# Mutating an antibody Fv against YgdB

The target was YgdB: MKAQGNSALGMVLIIMLTGGITLHASRDMLTQGMRGVADEQRFIQGFWQAQSALQWGLTLQWPEQPPLFCQQENQYGWQSCLQRTADDKGLLKGEDRTGEMALWRWVRVQGSTIHPLPQGWIDYCPLAASEQCF

The starting antibody Fv, numbered sequentially along each chain, was: VH: QVQLVQSGAEVKKPGASVKVSCKAFGYTFTSNIIHWVRQAPGQGLEWVGWILPSIGYTRYAQKFQGRVTMTRDTSISTAYMELSRLRSDDTAVYYCARTPSLMVLKLDSWGQGTMVTVSS VL: DIQMTQSPSSVSASVGDRVTIACQASQYINGNVNWYQQRPGKAPQLLIYAADVLRSGVPSRFSGSGSGTDFTLTINSLQPEDFATYYCQQYLDMTATFGGGTKLEIK

Predicted starting complex, target first:
């Protein structure tokens, strides 16, 4: 009768295969989790930059012409645009440096200066039809 | 799918004008900049200008200021570029292209090009 | 006027090679550079925007780098479909100035 040394070798091989599969699966799960964290960091950074671009834009002087004018912040590369609408009102857009994240805010326009209106920032185009947003 | 379809080839004499059209599909026409870029045979890309269809605001390269007019018809989602007082060195393929952001001027979708030939 | 100077004007390379294409701005433009690929007889296609962001669907063998005045496009492990002309483009001043192009040819 053959000794159960085949069982011991088979058990070692199963343990080694199971261990290899488990390590591979654990590495895949960790890698995917790290990608999720990196994606979330890019989104949070983009949102922060867009919000910072709005606050920065509120501090700027804006030419009275043309009715749409954009400025870029030199250090972080975020951007702010002012679209003058009817009368003394405008829409301020803030973007991160890549243009992937944008926020808007309604402002009062007085000559070359602007002042925030109470609505706060908006994460979608607030104009009646999205075709009108820049 | 975003698609830009341009009008057909044109042959013009020096001194004439040409008007090229660019019809947009698959996105909100009025919210995105349309650029015009030309390429003479065997040469590089040369930016002509852009239009923002929502308000009709334009920006032209200095070289073309006074000779180019960009317009649009929002009811048919079509942009136009008209170049006047044509010369033989205006012979080129004229492309329209879209930018979805005013600040990052990436030309992410291009028309097929329109050959404009200026010859005596 | 912001000018973009591309170098070299042409380069010969073999499949599998690493190729680097340079673009220099006439003034500081931060990271306001895009890169395009143009195959013969076709419209250009966007590869990279904001200096270093790959457009969705562009293979990871393409990369962009640089800030200020000096920018590079790198192709790692060149493939047959990569033989084309490459252009940089600045957008700092809300205009779109292109470089002169770099033709990438099979050796």

Every structure here was a computer model of the antibody with its target, and every binding outcome was predicted from those models rather than measured.

Round 1. Tyrosine in place of heavy-chain Leu52, in CDR-H2, was predicted to be neutral. The leucine had only grazed Leu68 and Phe134 of the target, whereas the larger aromatic ring rested against Leu68. Elsewhere, the salt bridge between heavy-chain Lys106 and target Glu100 disappeared. The gain and the loss may have offset each other, or neither may have mattered much. The starting Fv remained the best design so far.

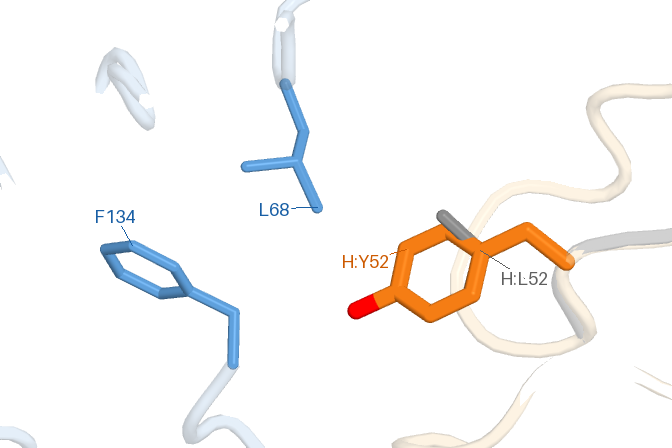
Tyrosine in place of heavy-chain Leu52 near target Leu68 and Phe134, with the earlier antibody overlaid on the new pose, the old side chain in gray, the new one in orange and target residues in blue. The close-ups each come from a single predicted structure, whose polar contacts are dashed; a bond that most other predictions lack is treated as absent in the text.

Round 2. With arginine in place of heavy-chain Thr28, in CDR-H1, predicted binding was essentially unchanged. Threonine had sat against target Glu131, so a positive side chain might have been expected to form a salt bridge there. Instead, the arginine only brushed target Ser130 and Cys133, while light-chain Tyr49 picked up a contact with target Thr98. Placing opposite charges near each other was not enough to pair them, and the mutation was not kept.

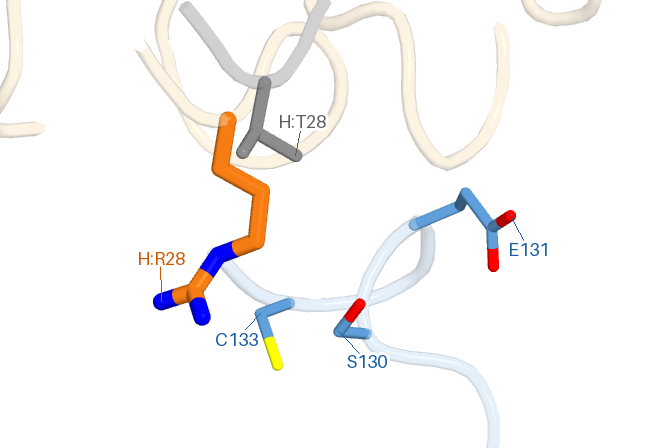
Arginine in place of heavy-chain Thr28, with target Ser130, Glu131 and Cys133.

Round 3. Glutamate in place of heavy-chain Leu52 ranked about level with the best design so far. The leucine's faint contacts with target Leu68 and Phe134 were lost, and the glutamate found no lasting partner. Since aliphatic, aromatic and acidic side chains all fared alike, this position probably contributed little to the interface. Leucine stayed.

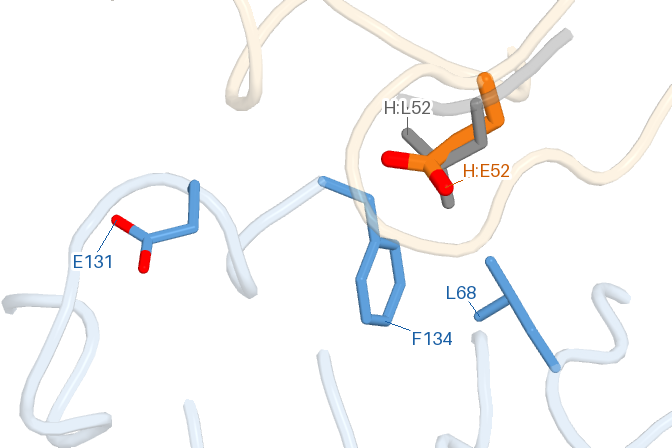
Glutamate in place of heavy-chain Leu52, with target Leu68, Glu131 and Phe134.

Round 4. Prolines in place of heavy-chain Met103 and Leu105, both in CDR-H3, were predicted to be strongly deleterious. Met103 had lain against target Cys70, Gln79 and Cys81, all strand residues, while Leu105 had made no consistent contact. The mutant could not be placed reliably on the target, so its contacts were unknown. Proline restricts the backbone and has no amide hydrogen to donate, and the pair may have distorted the loop. Neither mutation could be blamed individually, and both were dropped.

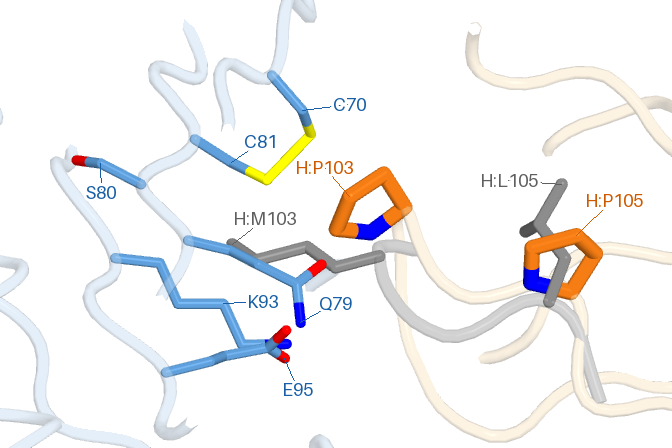
Prolines in place of heavy-chain Met103 and Leu105, with target Cys70, Gln79, Ser80, Cys81, Lys93 and Glu95.

Round 5. Proline in place of heavy-chain Lys106, also in CDR-H3, came out far behind in the prediction. The lysine had formed a salt bridge with target Glu100, which proline cannot do, and the mutant gave no trustworthy model of the complex. However, that same bridge had vanished in round 1 with no net penalty. The likelier cause was therefore proline's effect on the shape of the loop. Lysine was retained.

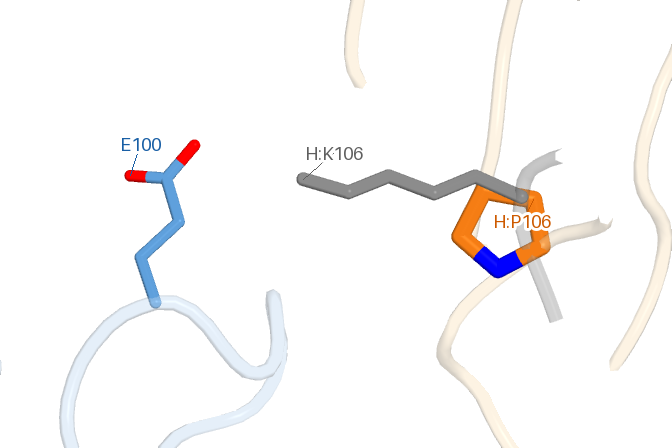
Proline in place of heavy-chain Lys106, with target Glu100.

Round 6. Tyrosine in place of light-chain Asn32, in CDR-L1, was predicted to diminish binding sharply. The asparagine had made a hydrogen bond to Gln72, on a strand of the target. With tyrosine, the antibody's position became uncertain. Tyrosine can form hydrogen bonds too, but its hydroxyl lies much farther from the backbone, so the ring plausibly both broke the original bond and crowded the site. The mutation was discarded.

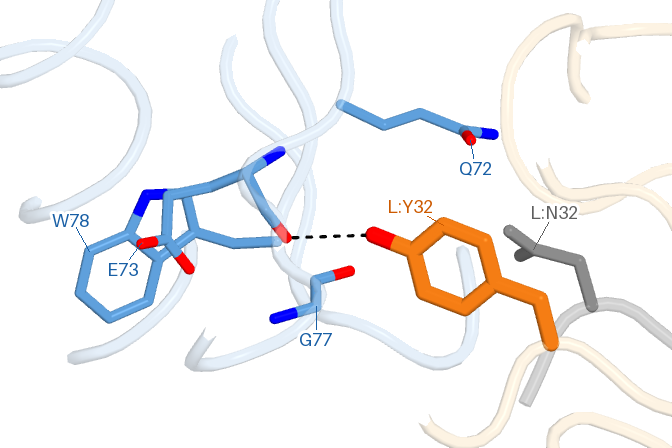
Tyrosine in place of light-chain Asn32, with target Gln72, Glu73, Gly77 and Trp78.

Round 7. Tryptophan in place of heavy-chain Ser31, in CDR-H1, left predicted binding about the same. Serine had hydrogen-bonded to the backbone of target Glu131 and Cys133, whereas tryptophan made only glancing contact with Cys133. Light-chain Ala50 also lost its contact with target Thr98. These losses did not explain the neutral outcome, though they suggested that the serine's hydrogen bonds were dispensable. The tryptophan was not carried forward.

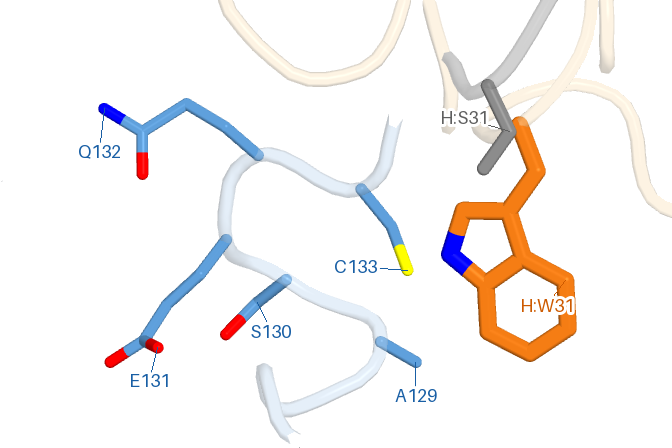
Tryptophan in place of heavy-chain Ser31, with the target stretch from Ala129 to Cys133.

Round 8. Tyrosine in place of light-chain Asn30, in CDR-L1, ranked lower than the best design so far. The asparagine had formed a hydrogen bond with the backbone of Asn74, in a target loop, and the mutant complex was too uncertain to read new contacts from. A bond to the backbone demands a particular reach and angle, which the short amide probably supplied more readily than a bulky ring could. Asparagine stayed.

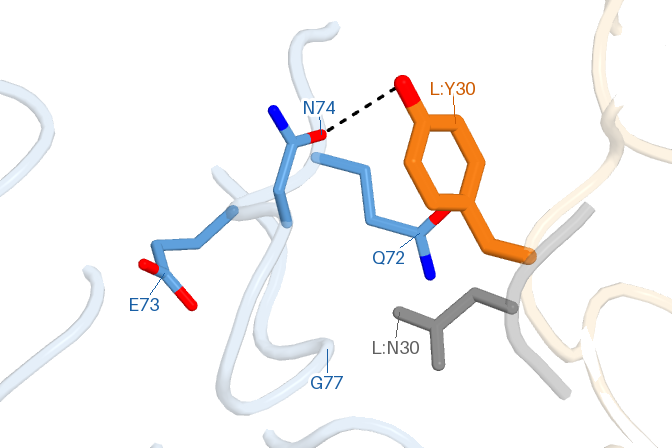
Tyrosine in place of light-chain Asn30, with target Gln72, Glu73, Asn74 and Gly77.

Round 9. Valine in place of heavy-chain Ile55, in CDR-H2, was combined with arginine in place of light-chain Tyr49, a framework residue. Predicted binding was greatly reduced. Ile55 had made a hydrophobic contact with target Leu68, and Tyr49 had both leaned on target Glu100 and hydrogen-bonded to it. No dependable arrangement emerged for the mutant. Valine may have been too short, or the flexible arginine may have been a poor substitute for the ring despite a charge that complements glutamate. The effects could not be separated, and neither mutation was kept.

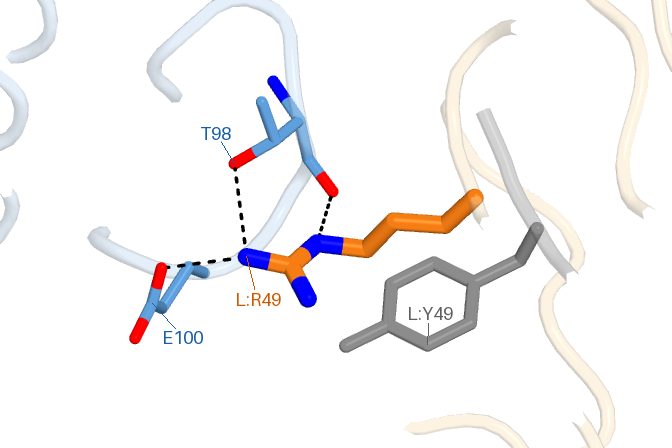
Arginine in place of light-chain Tyr49, with target Thr98 and Glu100.

Round 10. Threonine in place of heavy-chain Ser54, in CDR-H2, was predicted to be neutral. Serine had only skimmed target Glu131 and Gln132, while threonine, with its extra methyl group, settled against Phe134. Light-chain Asn30 also gained a hydrogen bond to the backbone of target Glu73. The added contacts brought no clear advantage in the ranking, so the starting Fv was still the best design so far.

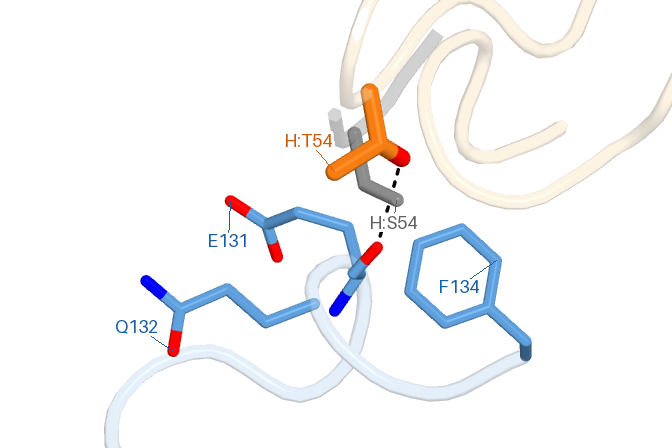
Threonine in place of heavy-chain Ser54, with target Glu131, Gln132 and Phe134.

Round 11. Asparagine in place of heavy-chain Ser54 was combined with methionine in place of light-chain Gly31, in CDR-L1. The pair came out ahead in the prediction. Asn54 traded the serine's marginal contacts for one with target Phe134. Met31 lay against target Arg97, where glycine had made no steady contact, and a flexible nonpolar side chain suits the long aliphatic stem of an arginine. Threonine had reached Phe134 without predicted benefit, which hinted at a role for the methionine, but neither mutation was tried alone. Both were carried forward in the new best design so far.

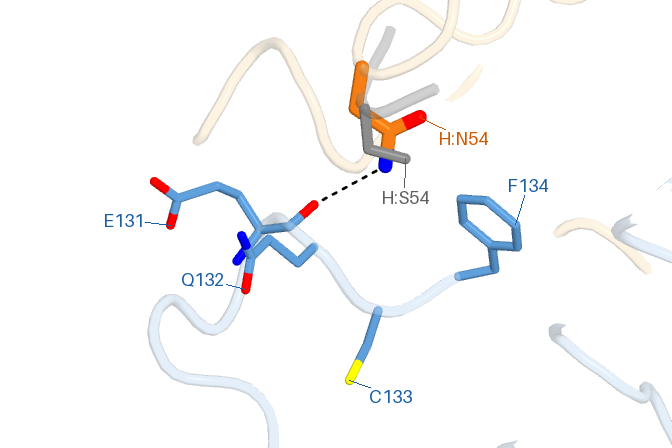
Asparagine in place of heavy-chain Ser54, with target Glu131, Gln132, Cys133 and Phe134.

Round 12. Proline in place of heavy-chain Leu102, in CDR-H3, was predicted to boost binding over the round 11 design. The proline occupied the same hydrophobic patch as the leucine, formed by target Leu68, Cys70 and Phe134. The gains appeared in CDR-H2: heavy-chain Asn54 formed a hydrogen bond to the backbone of target Gln132, and heavy-chain Ile55 and Tyr57 both met target Pro67. The compact ring may have steadied CDR-H3 in a suitable shape, or allowed the neighboring loop to sit closer. The mutation was kept.

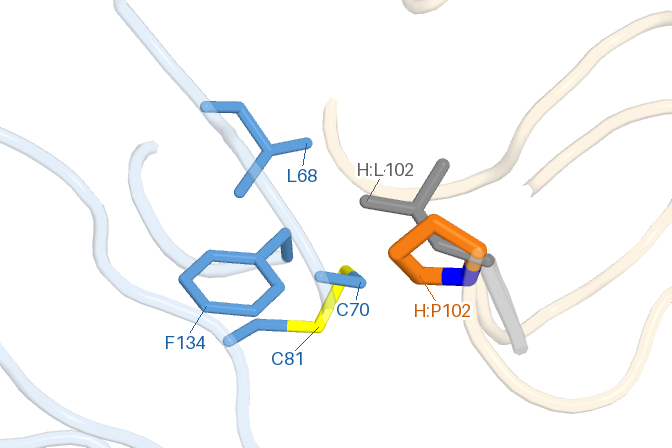
Proline in place of heavy-chain Leu102, with target Leu68, Cys70, Cys81 and Phe134.

Round 13. With alanine in place of heavy-chain Met103, predicted binding was improved. In the round 12 design, the methionine had spread across target Gln79, Ser80, Cys81, Lys93 and Glu95, with its backbone hydrogen-bonded to Gln79. Alanine touched just Cys70 and Gln79, while heavy-chain Tyr57 gained a contact with target Leu68. The long side chain may have been an awkward fit among these partly charged residues, and a methyl group may have let the surfaces close more comfortably. This variant became the best design so far.

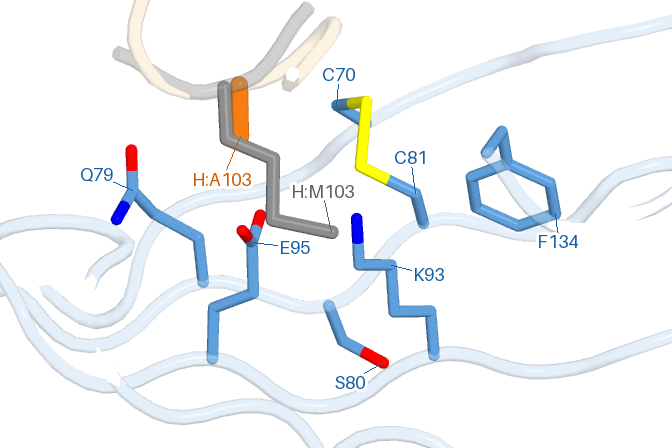
Alanine in place of heavy-chain Met103, with target residues including Cys70, Gln79, Cys81, Lys93 and Glu95.

Round 14. Leucine in place of heavy-chain Ile33, in CDR-H1, ranked about the same as the round 13 design. Neither side chain made a persistent contact with the target, so exchanging one hydrophobic isomer for another presumably altered little at the interface. Isoleucine stayed.

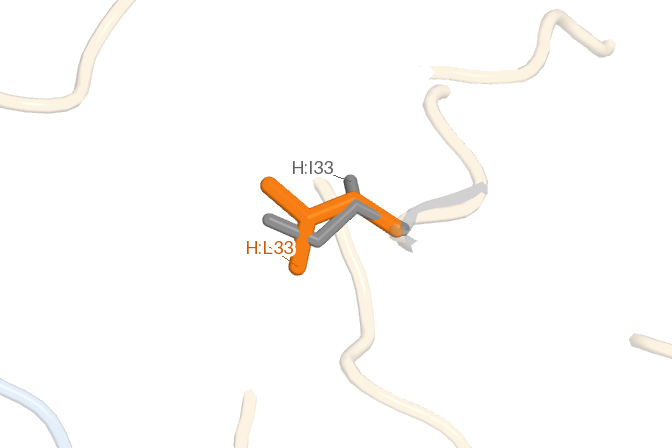
Leucine in place of heavy-chain Ile33, with no target residue near enough to be drawn.

The best design overall was the one from round 13, carrying heavy-chain Asn54, Pro102 and Ala103 together with light-chain Met31. It ranked far higher than the starting Fv, and its interface was modeled with confidence.

Its sequence was: VH: QVQLVQSGAEVKKPGASVKVSCKAFGYTFTSNIIHWVRQAPGQGLEWVGWILPNIGYTRYAQKFQGRVTMTRDTSISTAYMELSRLRSDDTAVYYCARTPSPAVLKLDSWGQGTMVTVSS VL: DIQMTQSPSSVSASVGDRVTIACQASQYINMNVNWYQQRPGKAPQLLIYAADVLRSGVPSRFSGSGSGTDFTLTINSLQPEDFATYYCQQYLDMTATFGGGTKLEIK

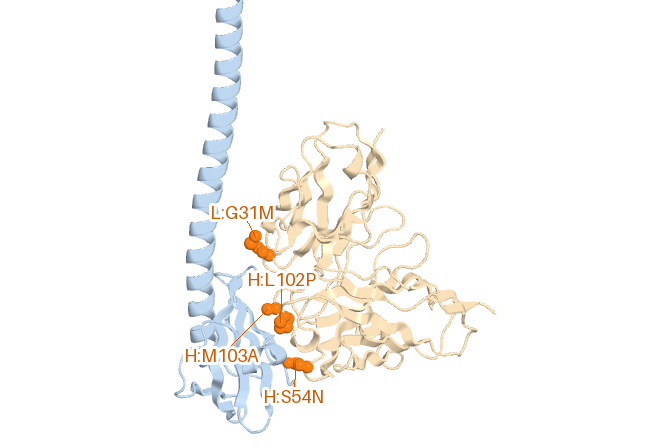
The whole final complex, with YgdB in pale blue, the antibody in pale orange and the side chains that differ from the start as orange spheres.

Taken together, the predictions favored compact, nonpolar side chains where CDR-H3 met the strands of YgdB. Heavy-chain Pro102 covered target Leu68, Cys70 and Phe134, and heavy-chain Ala103 fitted against Cys70 and Gln79. Beside them, heavy-chain Ser101 hydrogen-bonded to target Glu95, and heavy-chain Val104 rested on target Thr98. Heavy-chain Ile55 and Tyr57 and light-chain Met94 extended the hydrophobic contact along the target from Pro67 to Cys70. Near the target's C-terminus, short polar side chains at heavy-chain Thr30 and Asn54 bonded to the backbone of Glu131 and Gln132, respectively.

On the light chain, the predictions favored keeping the small amides of Asn30 and Asn32, the latter bonded to target Gln72. The target loop from Arg97 to Glu100 was met by light-chain Met31 and an Asp52 salt bridge at Arg97, by light-chain Ala50 and Val53 at Thr98, and by light-chain Tyr49 at Glu100. Met31 was favored as a pair with heavy-chain Asn54, and the case for positions that were never mutated rested on modeled contacts alone.

The predictions disfavored tyrosine at light-chain positions 30 and 32, proline at heavy-chain 106 or at 103 and 105 together, and the pairing of heavy-chain Val55 with light-chain Arg49. They were largely indifferent to the mutations tried at heavy-chain positions 28, 31, 33 and 52. New aromatic bulk never ranked higher, whereas smaller side chains at heavy-chain 102 and 103 did.